The starting design is an antibody Fv, a heavy and a light variable domain, set against the acidic helical face and adjoining loop of a cyanobacterial protein containing a barstar (barnase inhibitor) domain.

Target sequence: MNQHVAFMTSQPSPVVAANRQPTVEKVIEALSGQGIQVFYLDGREIYNKETFLTKAATAMNFPSYFGGNWDAFEECITDLTWYPAEKYVVIYERPDILAQADPTAWQTALDILRAAEEYWQAKNIPLNVFLLN

Starting design: VH: EVQLVQSGAEVKKPGASVKVSCKASGYTFTSYKMHWVRQAPGQGLEWIGYIYPPLGRTTYARKFQGRVTMTADTSTSTVYMELSSLRSEDTAVYYCAREGRGGRGYFGYWGQGTLVTVSS VL: DVQVTQSPSSLSASVGDRVTITCRSSQSLLNSISNNTLSWYLHKPGKAPQLLIYEASKRASGVPDRFSGSGSGTDFTLTISSLQPEDFATYYCQQYLDSPITFGQGTKVEIK

A model of the two together, with the target as the first chain:
């Protein structure tokens, strides 16, 4: 418990690659009750634009009006009014799979995630993306 | 209700620039992209691009890259489209249009249109 | 870029006729959540375009029941079940799968 809390009570660097230790399930549980909203992307299921957008929409519970494209992803990740929080964390495991299989989609996804981090930082509500290979 | 009110008609010479405004009301300005679409005489509808006001991010059709600039003023809920190096084929009615929520790029609300005439 | 092509480019019809306009896309318009990203517009000279149909088959608010949209993927149809005097106009399909947004070339519906 305490090691999972320590991980999430710090302000980690944006878009940081990490290995699979510690256990993501326990980290998510430890943080859920602390005003921190954790989103998990299982990169083993993400290999192109369509699968990225589908998994991101599910993970972040995008509303039914989600337009299903990159522009829509950008709008929804900079909105998040259905998941108000004082801090957001995105854990993206195995992003290398998308990076190899669909490099254009990977670059677009990364650009939007970086823009979202900058947007939320400016509003004093950190959103941090952790890349776990 | 949602209204998009555009600036008035313009007459320009070739080589000049034009800046058309679109003032939005009746909705949360920062929640939607604003698009620009034109129609030249005898032609179909042509998409120019959009701006996403909270980020200032723009996307332009390839044909207009380098000649169009879109900006937004969130304090007045107004978007602007500036088209430079005007040619006679830029004579058209220019519309602003608001997309559907969530990045759904269909246009339920349109401005009244602004006629831009480019002639010598 | 995604291209959409309408057929026919024009047609003549009488009040009361059933009118069918088709739109074909160069690639599937199903997005990542399985919605068809295709809309239809009515446009008259001197007026802004009016949204009729979005998501291939959903009528926009205030659009009469005589307008219906159908199709999925690459092939789409706008149907006007009984043409009215106010329906003589130019009709456009439009894809919004991704940017750039593209319109069909238009179908002019004229009085016979």
């Amino acid at each position: 418990m305490n090691q999972h809390v320590a991980f999430m009570t710090s302000q980690p660097s944006p878009v940081v690659a990490a290995n699979r230790q510690p256990t993501v399930e326990k980290v998510i549980e430890a943080l859920s009750g602390q005003g921190i909203q954790v989103f998990y992307l299982d990169g083993r299921e993400i290999y192109n634009k369509e699968t990225f957008l589908t998994k991101a929409a599910t993970a972040m519970n995008f509303p039914s009006y989600f337009g299903g494209n990159w522009d829509a992803f950008e709008e929804c990740i900079t909105d998040l009014t259905w998941y108000p929080a004082e801090k957001y964390v995105v854990i993206y495991e195995r992003p290398d799979i998308l990076a190899q299989a669909d490099p254009t989609a990977w670059q677009t996804a990364l650009d939007i995630l970086r823009a979202a981090e900058e947007y939320w930082q400016a509003k004093n509500i950190p959103l941090n993306v952790f890349l776990l290979n | 209700e949602v209204q998009l009110v555009q600036s008035g008609a313009e007459v320009k010479k070739p080589g000049a620039s034009v800046k058309v405004s679109c003032k939005a009301s009746g909705y949360t300005f920062t929640s939607y992209k604003m698009h620009w679409v034109r129609q030249a005489p005898g032609q179909g509808l042509e998409w120019i691009g959009y701006i996403y006001p909270p980020l200032g991010r723009t996307t332009y059709a390839r044909k207009f890259q380098g000649r169009v600039t879109m900006t937004a003023d969130t304090s007045t809920s107004t978007v602007y489209m500036e088209l430079s190096s005007l040619r006679s084929e830029d004579t058209a009615v220019y519309y602003c249009a608001r997309e559907g929520r969530g990045g759904r790029g269909y246009f339920g609300y349109w401005g009244q249109g602004t006629l831009v005439t480019v002639s010598s | 870029d995604v291209q959409v092509t309408q057929s026919p480019s024009s047609l003549s019809a009488s009040v009361g006729d059933r009118v069918t306009i088709t739109c074909r896309s160069s690639q599937s318009l199903l997005n990542s959540i399985s919605n068809n990203t295709l809309s239809w517009y009515l446009h008259k000279p001197g007026k802004a375009p009016q949204l009729l149909i979005y998501e291939a088959s959903k009528r926009a608010s205030g659009v009469p029941d005589r307008f219906s949209g159908s199709g999925s993927g690459t092939d789409f149809t706008l149907t006007i079940s009984s043409l009215q005097p106010e329906d003589f106009a130019t009709y456009y399909c439009q894809q919004y799968l991704d940017s750039p947004i593209t319109f069909g070339q238009g179908t002019k519906v004229e009085i016979k």

All structures and effects on binding described here are computed rather than measured, so any of them may be mistaken. Numbering runs sequentially along each chain, not by an antibody scheme. Binder residues are marked heavy or light, and the rest belong to the target.

The heavy chain covers the target's Asp71, Glu74, Glu75 and Asp79, forming salt bridges through heavy Lys33, Arg57 and Arg101. Its third complementarity-determining loop, CDR-H3, also runs along target Tyr65 and Gly67. The light chain meets that same target loop and reaches over to Lys49.

The first mutant has lysine in place of heavy Tyr52 and glutamine in place of light Asp98. The tyrosine lies against Glu74 and Glu75 and hydrogen-bonds to Thr78, while the aspartate pairs with Lys49 but sits near the like charge of Asp71. Predicted affinity is lower, and the starting design remains the baseline. The mutant cannot be placed reliably on the target, so its contacts are unknown. Losing the aromatic ring, the salt bridge or both may cost more than the shift toward positive charge returns.

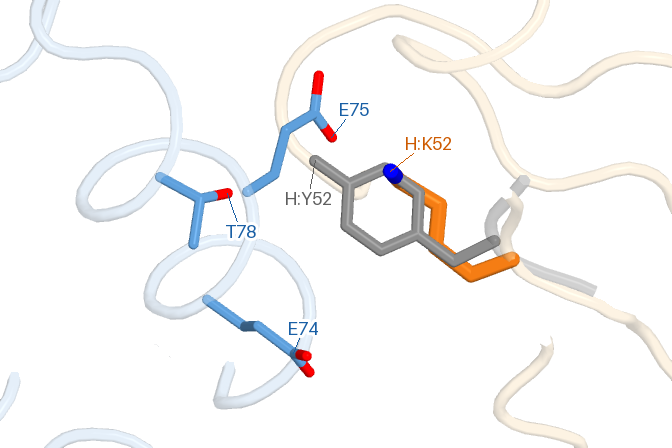
Lysine in place of heavy Tyr52 near Glu74, Glu75 and Thr78, with the old side chain gray, the new one orange and target residues blue. The close-ups each come from a single predicted structure, whose polar contacts are dashed; the text counts only contacts that most of the models share.

Next come aspartate in place of heavy Thr30 and serine in place of heavy Glu99. The threonine has no lasting contact with the target, and the glutamate lies close to Glu75. This mutant ranks far higher and becomes the baseline, carrying both swaps forward. Neither new residue holds on to the target, but heavy Pro54 now meets Tyr119 and light Ile33 meets Gly67 and Gly68, while heavy Arg101 loses its hydrogen bond to Tyr65. Relief of the repulsion between neighbouring carboxylates is the likeliest explanation, although the swaps are not tested separately.

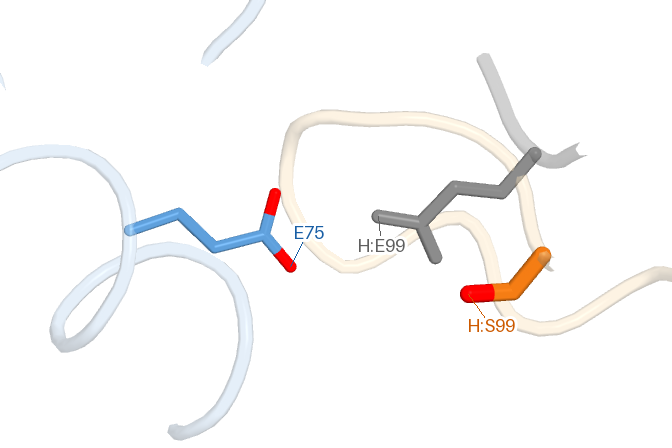
Serine in place of heavy Glu99, shown with target Glu75.

Histidine in place of heavy Gly103 is paired with lysine in place of light Ser99. The glycine's backbone hydrogen-bonds to Asn69 and Glu75, and the serine bonds to Asp71. Predicted affinity is far lower, so neither is kept. The histidine presses against Asp71 and Ala72, keeping the backbone bond to Glu75 but not to Asn69. The lysine forms a salt bridge with Asp71, and light Ser32 and Ile33 lose contacts with Gly68. The larger side chains may be wedging the nearby loops out of position.

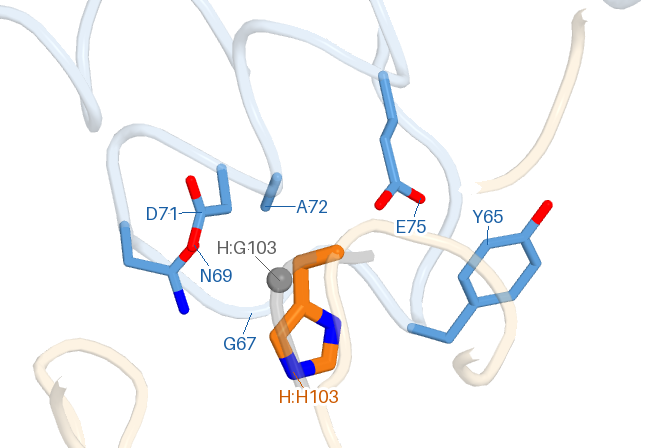
Histidine in place of heavy Gly103, among target Asn69, Asp71, Ala72 and Glu75.

Another mutant puts tyrosine in place of both heavy Leu55 and heavy Gly100. The leucine rests on Glu74, Thr78, Ala115 and Tyr119, whereas the glycine has no regular partner. The ranking is about the same, and the baseline stands. Heavy Tyr55 covers much of the leucine's patch and hydrogen-bonds to Glu74, but heavy Tyr100 only grazes Glu75. Some contacts with Tyr65 and Gly68 disappear elsewhere, so gains and losses may cancel.

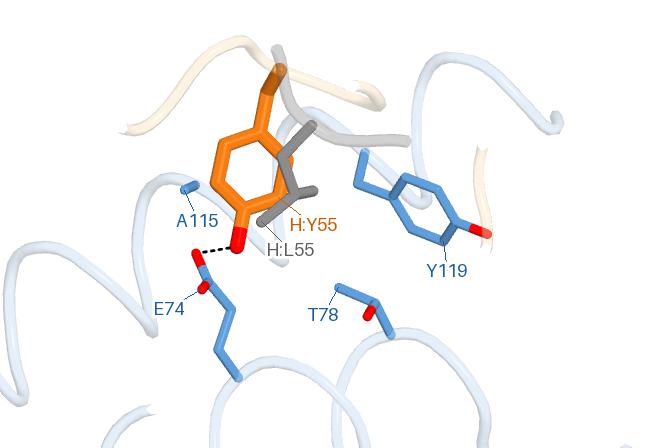
Tyrosine in place of heavy Leu55, with target Glu74, Thr78, Ala115 and Tyr119.

Now take aspartate in place of heavy Lys33 and tyrosine in place of heavy Gly102. The lysine bonds to the backbone of Asp71 and forms salt bridges with Glu74 and Glu75, while the glycine's backbone bonds to Gly67 and Glu75. The pair ranks far lower and is dropped. No dependable pose emerges. An acid facing this acidic cluster would probably be repelled, and a ring may not fit where the glycine lies so close to the target.

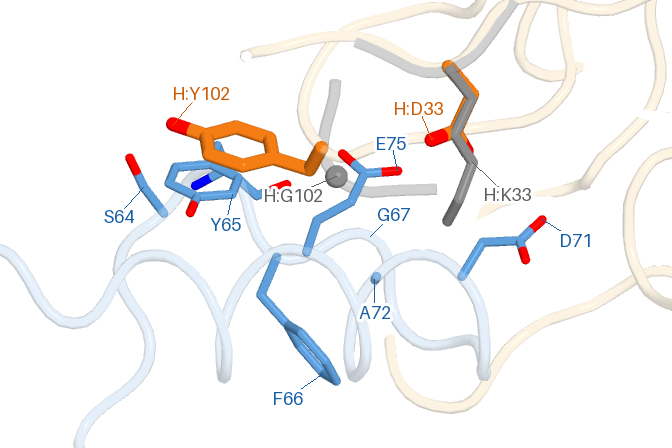
Aspartate in place of heavy Lys33 and tyrosine in place of heavy Gly102, laid onto the earlier design's pose near target Tyr65, Gly67, Asp71 and Glu75.

Valine in place of heavy Gly102 comes with threonine in place of light Asn31. Both old residues hydrogen-bond to the backbone of Gly67, with the glycine also bonding to Glu75 and the asparagine touching Gly68. Predicted affinity is lower than the baseline's. Those contacts all survive, and the valine adds packing against Tyr65, Phe66, Ala72 and Cys76. However, heavy Tyr50 and Arg101 lose packing on Asp71 and Tyr65 respectively, and light Ser32 loses a backbone bond to Gly68. Making room for a branched side chain may disturb more than it adds.

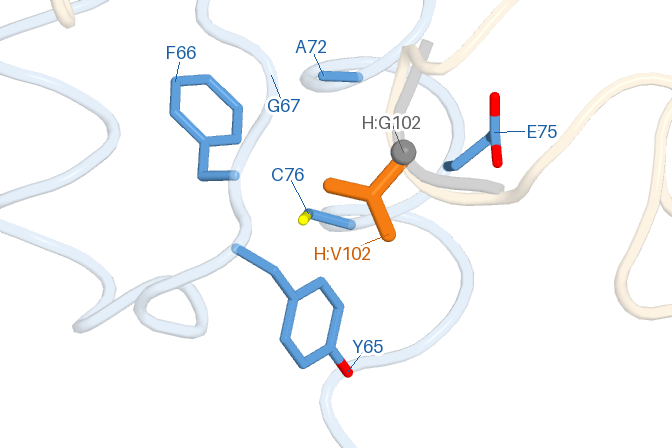
Valine in place of heavy Gly102, surrounded by target Tyr65, Phe66, Gly67, Ala72, Glu75 and Cys76.

The next swaps are tyrosine in place of heavy Arg101 and serine in place of light Asp98. The arginine lies on Tyr65 and pairs with Asp79. The aspartate pairs with Lys49, touches Trp70 and sits near Asp71. Predicted affinity is essentially unchanged, and neither swap is adopted. The tyrosine packs against Tyr65 and Glu75 and hydrogen-bonds to Asp79 and the Glu75 backbone, while the serine scarcely reaches Lys49. Contacts around Gly67 rearrange. New hydrogen bonds and reduced repulsion plausibly offset the missing salt bridges.

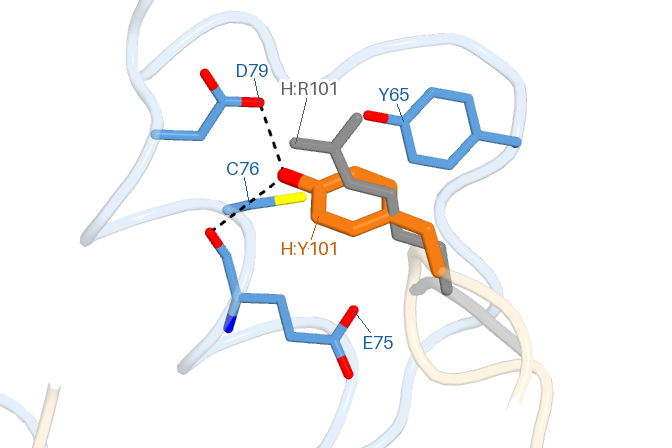
Tyrosine in place of heavy Arg101, beside target Tyr65, Glu75, Cys76 and Asp79.

Threonine in place of heavy Asp30, a return to the starting residue, is combined with arginine in place of heavy Lys33. The aspartate has no stable contact, while the lysine lies across Asp71 and bridges to Glu74 and Glu75. This mutant ranks higher, and both swaps enter the baseline. The threonine also stays clear of the target. The arginine keeps the lysine's contacts and adds a salt bridge to Asp71, as does heavy Arg57, though the light chain gives up some contacts with Gly68 and Asn69. Arginine's broad guanidinium group can engage several carboxylates at once, which probably explains the gain.

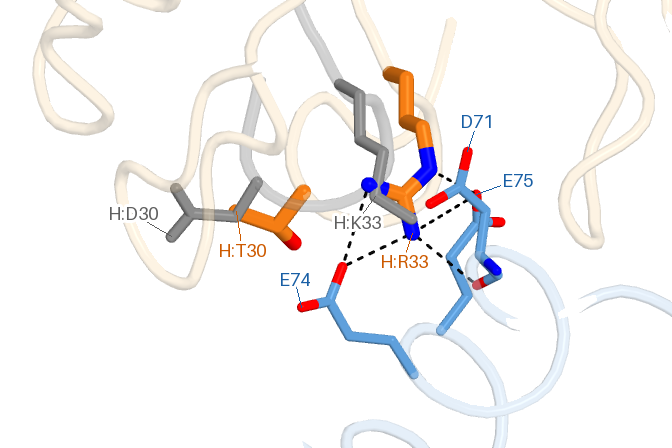
Arginine in place of heavy Lys33 and threonine in place of heavy Asp30, with target Asp71, Glu74 and Glu75.

The following mutant has leucine in place of heavy Arg33 and valine in place of heavy Arg57. Both arginines pair with Asp71 and Glu74, and heavy Arg33 also with Glu75. Predicted affinity is far lower, so the arginines stay. There is no trustworthy pose to inspect, but hydrophobic side chains would presumably leave these acids shielded from water without a countercharge.

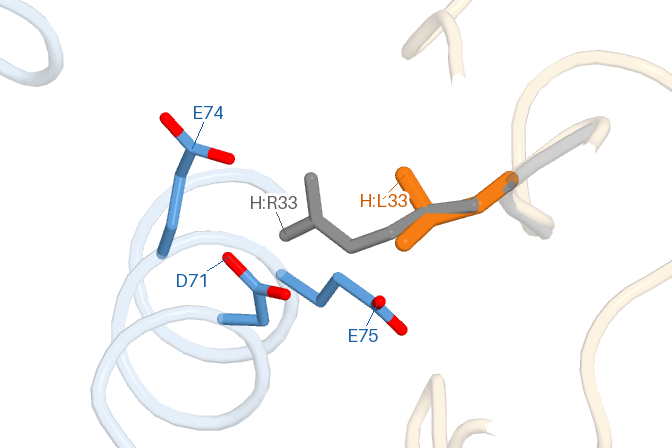
Leucine in place of heavy Arg33, laid onto the earlier design's pose beside target Asp71, Glu74 and Glu75.

Consider lysine in place of heavy Arg101 with aspartate in place of light Asn31. Here the arginine both touches and hydrogen-bonds to Tyr65 and pairs with Asp79, and the asparagine bonds to the Gly67 backbone. The mutant ranks about level with the baseline, which is retained. The lysine keeps only the packing on Tyr65, and the aspartate just brushes Gly67 and Gly68. The contacts do not explain why these losses cost so little.

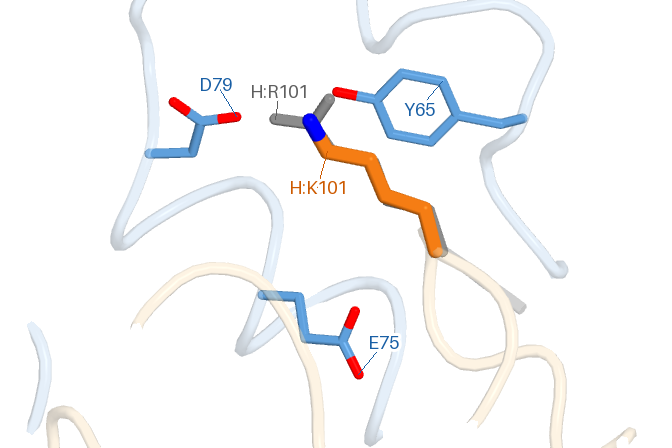
Lysine in place of heavy Arg101, near target Tyr65, Glu75 and Asp79.

Adjacent CDR-H3 residues then change together, with methionine in place of heavy Gly103 and proline in place of heavy Arg104. The glycine's backbone bonds to Asn69 and Glu75, while the arginine lies along Tyr65 and Gly67 and bonds to the Tyr65 backbone. The result ranks lower and is set aside. The methionine now touches Tyr65, the proline meets Asp71, Ala72 and Glu75, and the hydrogen bonds at both positions are gone. This exchange of partners suggests that the loop has changed shape.

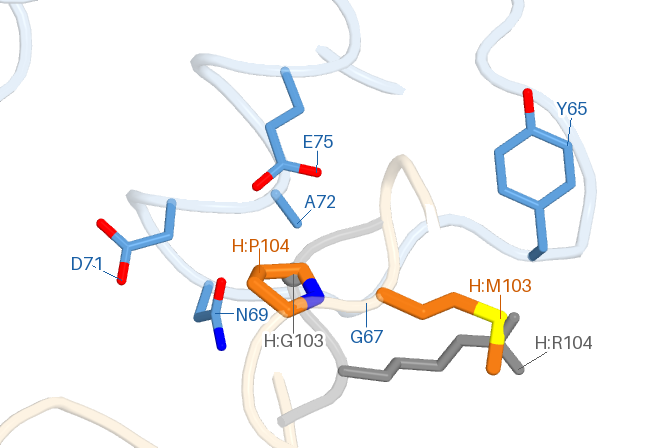
Methionine in place of heavy Gly103 and proline in place of heavy Arg104, with target Tyr65, Asn69, Asp71, Ala72 and Glu75.

Arginine in place of heavy Tyr52 is tried with valine in place of heavy Gly103. The tyrosine contacts Glu74, Glu75 and Thr78, and the glycine bonds to Asn69 and Glu75. Predicted affinity comes out far lower than the baseline's. The arginine preserves the tyrosine's contacts and adds a salt bridge to Glu74, but the valine merely touches Gly67, without the backbone bonds. Heavy Arg33 also loses contacts with Asp71, Glu74 and Glu75, although some new bonds form elsewhere. The valine may distort the loop, and the new arginine may compete with heavy Arg33 for Glu74.

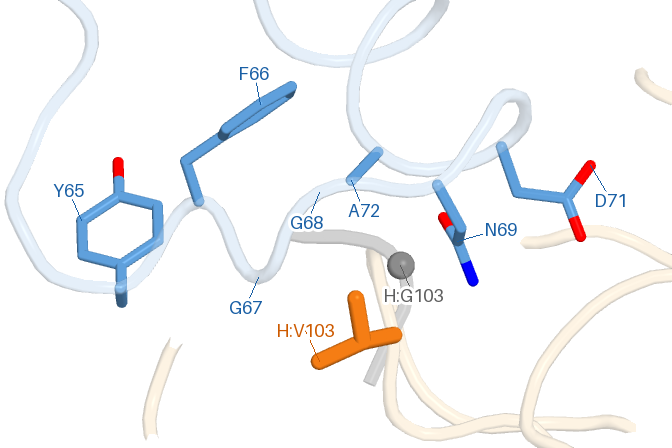
Valine in place of heavy Gly103, beside the target loop from Tyr65 to Asn69, plus Asp71 and Ala72.

Asparagine next goes in place of both heavy Ser31 and heavy Arg33. The serine only skims Glu75, while the arginine bridges to Asp71, Glu74 and Glu75. This mutant ranks far lower and is discarded. Heavy Asn31 finds no consistent partner, and heavy Asn33 hardly reaches Glu75. The binder shifts on the target, with heavy Tyr52 and Leu55 coming off Glu74 and the tyrosine losing its bond to Thr78. That fits the idea that a long, positive side chain at heavy position 33 anchors its neighbours.

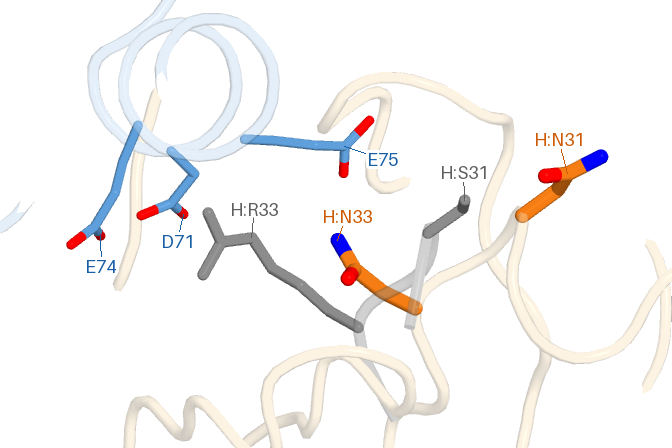
Asparagine in place of heavy Ser31 and heavy Arg33, with target Asp71, Glu74 and Glu75.

Another pairing has lysine in place of both heavy Gly103 and heavy Arg104, which contact Asn69 and Glu75, and Tyr65 and Gly67, respectively. Predicted affinity is far lower, leaving the baseline as it is. Heavy Lys103 bonds to the backbone of Ser64 and Tyr65, and heavy Lys104 makes no lasting contact. Heavy Gly102 and light Asn31 and Ser32 lose hydrogen bonds to Gly67 or Gly68. Extra positive charge apparently cannot make up for a displaced loop, even against an acidic surface.

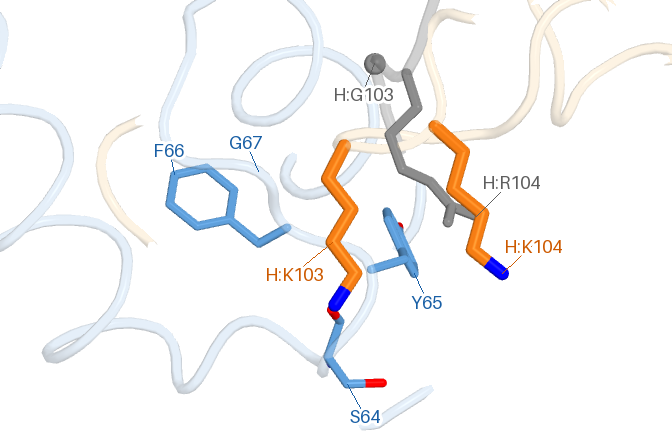
Lysine in place of heavy Gly103 and heavy Arg104, with the old binder laid onto the new pose near target Ser64, Tyr65, Phe66 and Gly67.

Arginine in place of heavy Ser31 comes with glycine in place of light Ser32. The heavy serine grazes Glu75, and the light one touches Glu50 and bonds to the Gly68 backbone. The mutant ranks higher and becomes the baseline. The arginine lies against Asp79 and forms a salt bridge with it, while the glycine has no steady partner. Heavy Arg57 loses its bridge to Asp71, and heavy Arg104 its packing on Gly67. The new charge pair probably outweighs these losses, though the glycine could also contribute.

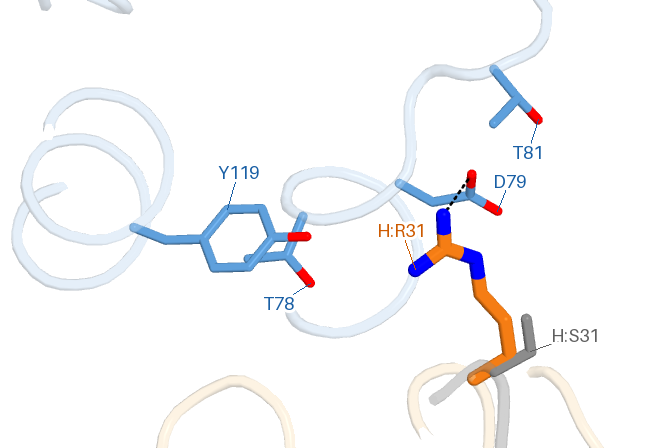
Arginine in place of heavy Ser31, near target Thr78, Asp79, Thr81 and Tyr119.

This is the best design overall, with a confidently modelled interface and a predicted affinity far higher than the start's. It carries arginine in place of heavy Ser31 and Lys33, serine in place of heavy Glu99, and glycine in place of light Ser32.

Final design: VH: EVQLVQSGAEVKKPGASVKVSCKASGYTFTRYRMHWVRQAPGQGLEWIGYIYPPLGRTTYARKFQGRVTMTADTSTSTVYMELSSLRSEDTAVYYCARSGRGGRGYFGYWGQGTLVTVSS VL: DVQVTQSPSSLSASVGDRVTITCRSSQSLLNGISNNTLSWYLHKPGKAPQLLIYEASKRASGVPDRFSGSGSGTDFTLTISSLQPEDFATYYCQQYLDSPITFGQGTKVEIK

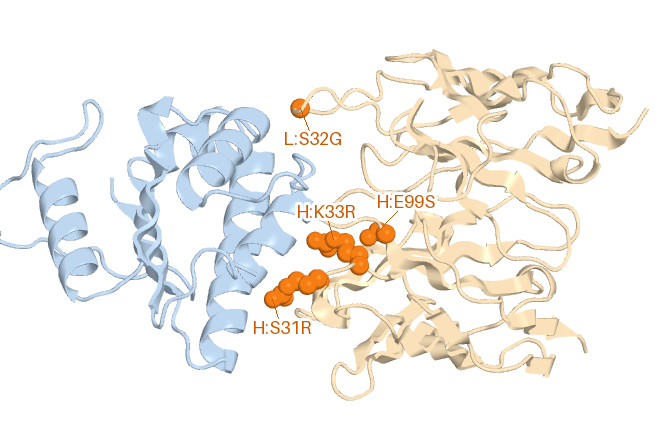
The whole final complex, with the target pale blue, the binder pale orange and the side chains that differ from the start as orange spheres.

Against this target, the predictions favor positive charge placed where it reaches the acids, with the caution that every swap was tested alongside another. The centre of the interface is arginine at heavy position 33, facing Asp71, Glu74 and Glu75, supported by heavy Arg57 at Glu74 and heavy Arg31 at Asp79. Heavy Tyr50 and Tyr52 supply rings that both pack and hydrogen-bond, and heavy Pro54 and Leu55 offer nonpolar surface to Tyr119. In CDR-H3, the predictions favor a small neutral residue at heavy position 99 and glycines at 102 and 103, whose backbones bond directly to the target. Heavy positions 55 and 101 appear more tolerant, and light Asn31 and Ile33 hold the edge at Gly67 and Gly68. The predictions argue against acids at heavy positions 33 or 99, a neutral residue at 33, a positive residue in place of heavy Tyr52, and added bulk at heavy positions 102 and 103, even when it brings new contacts.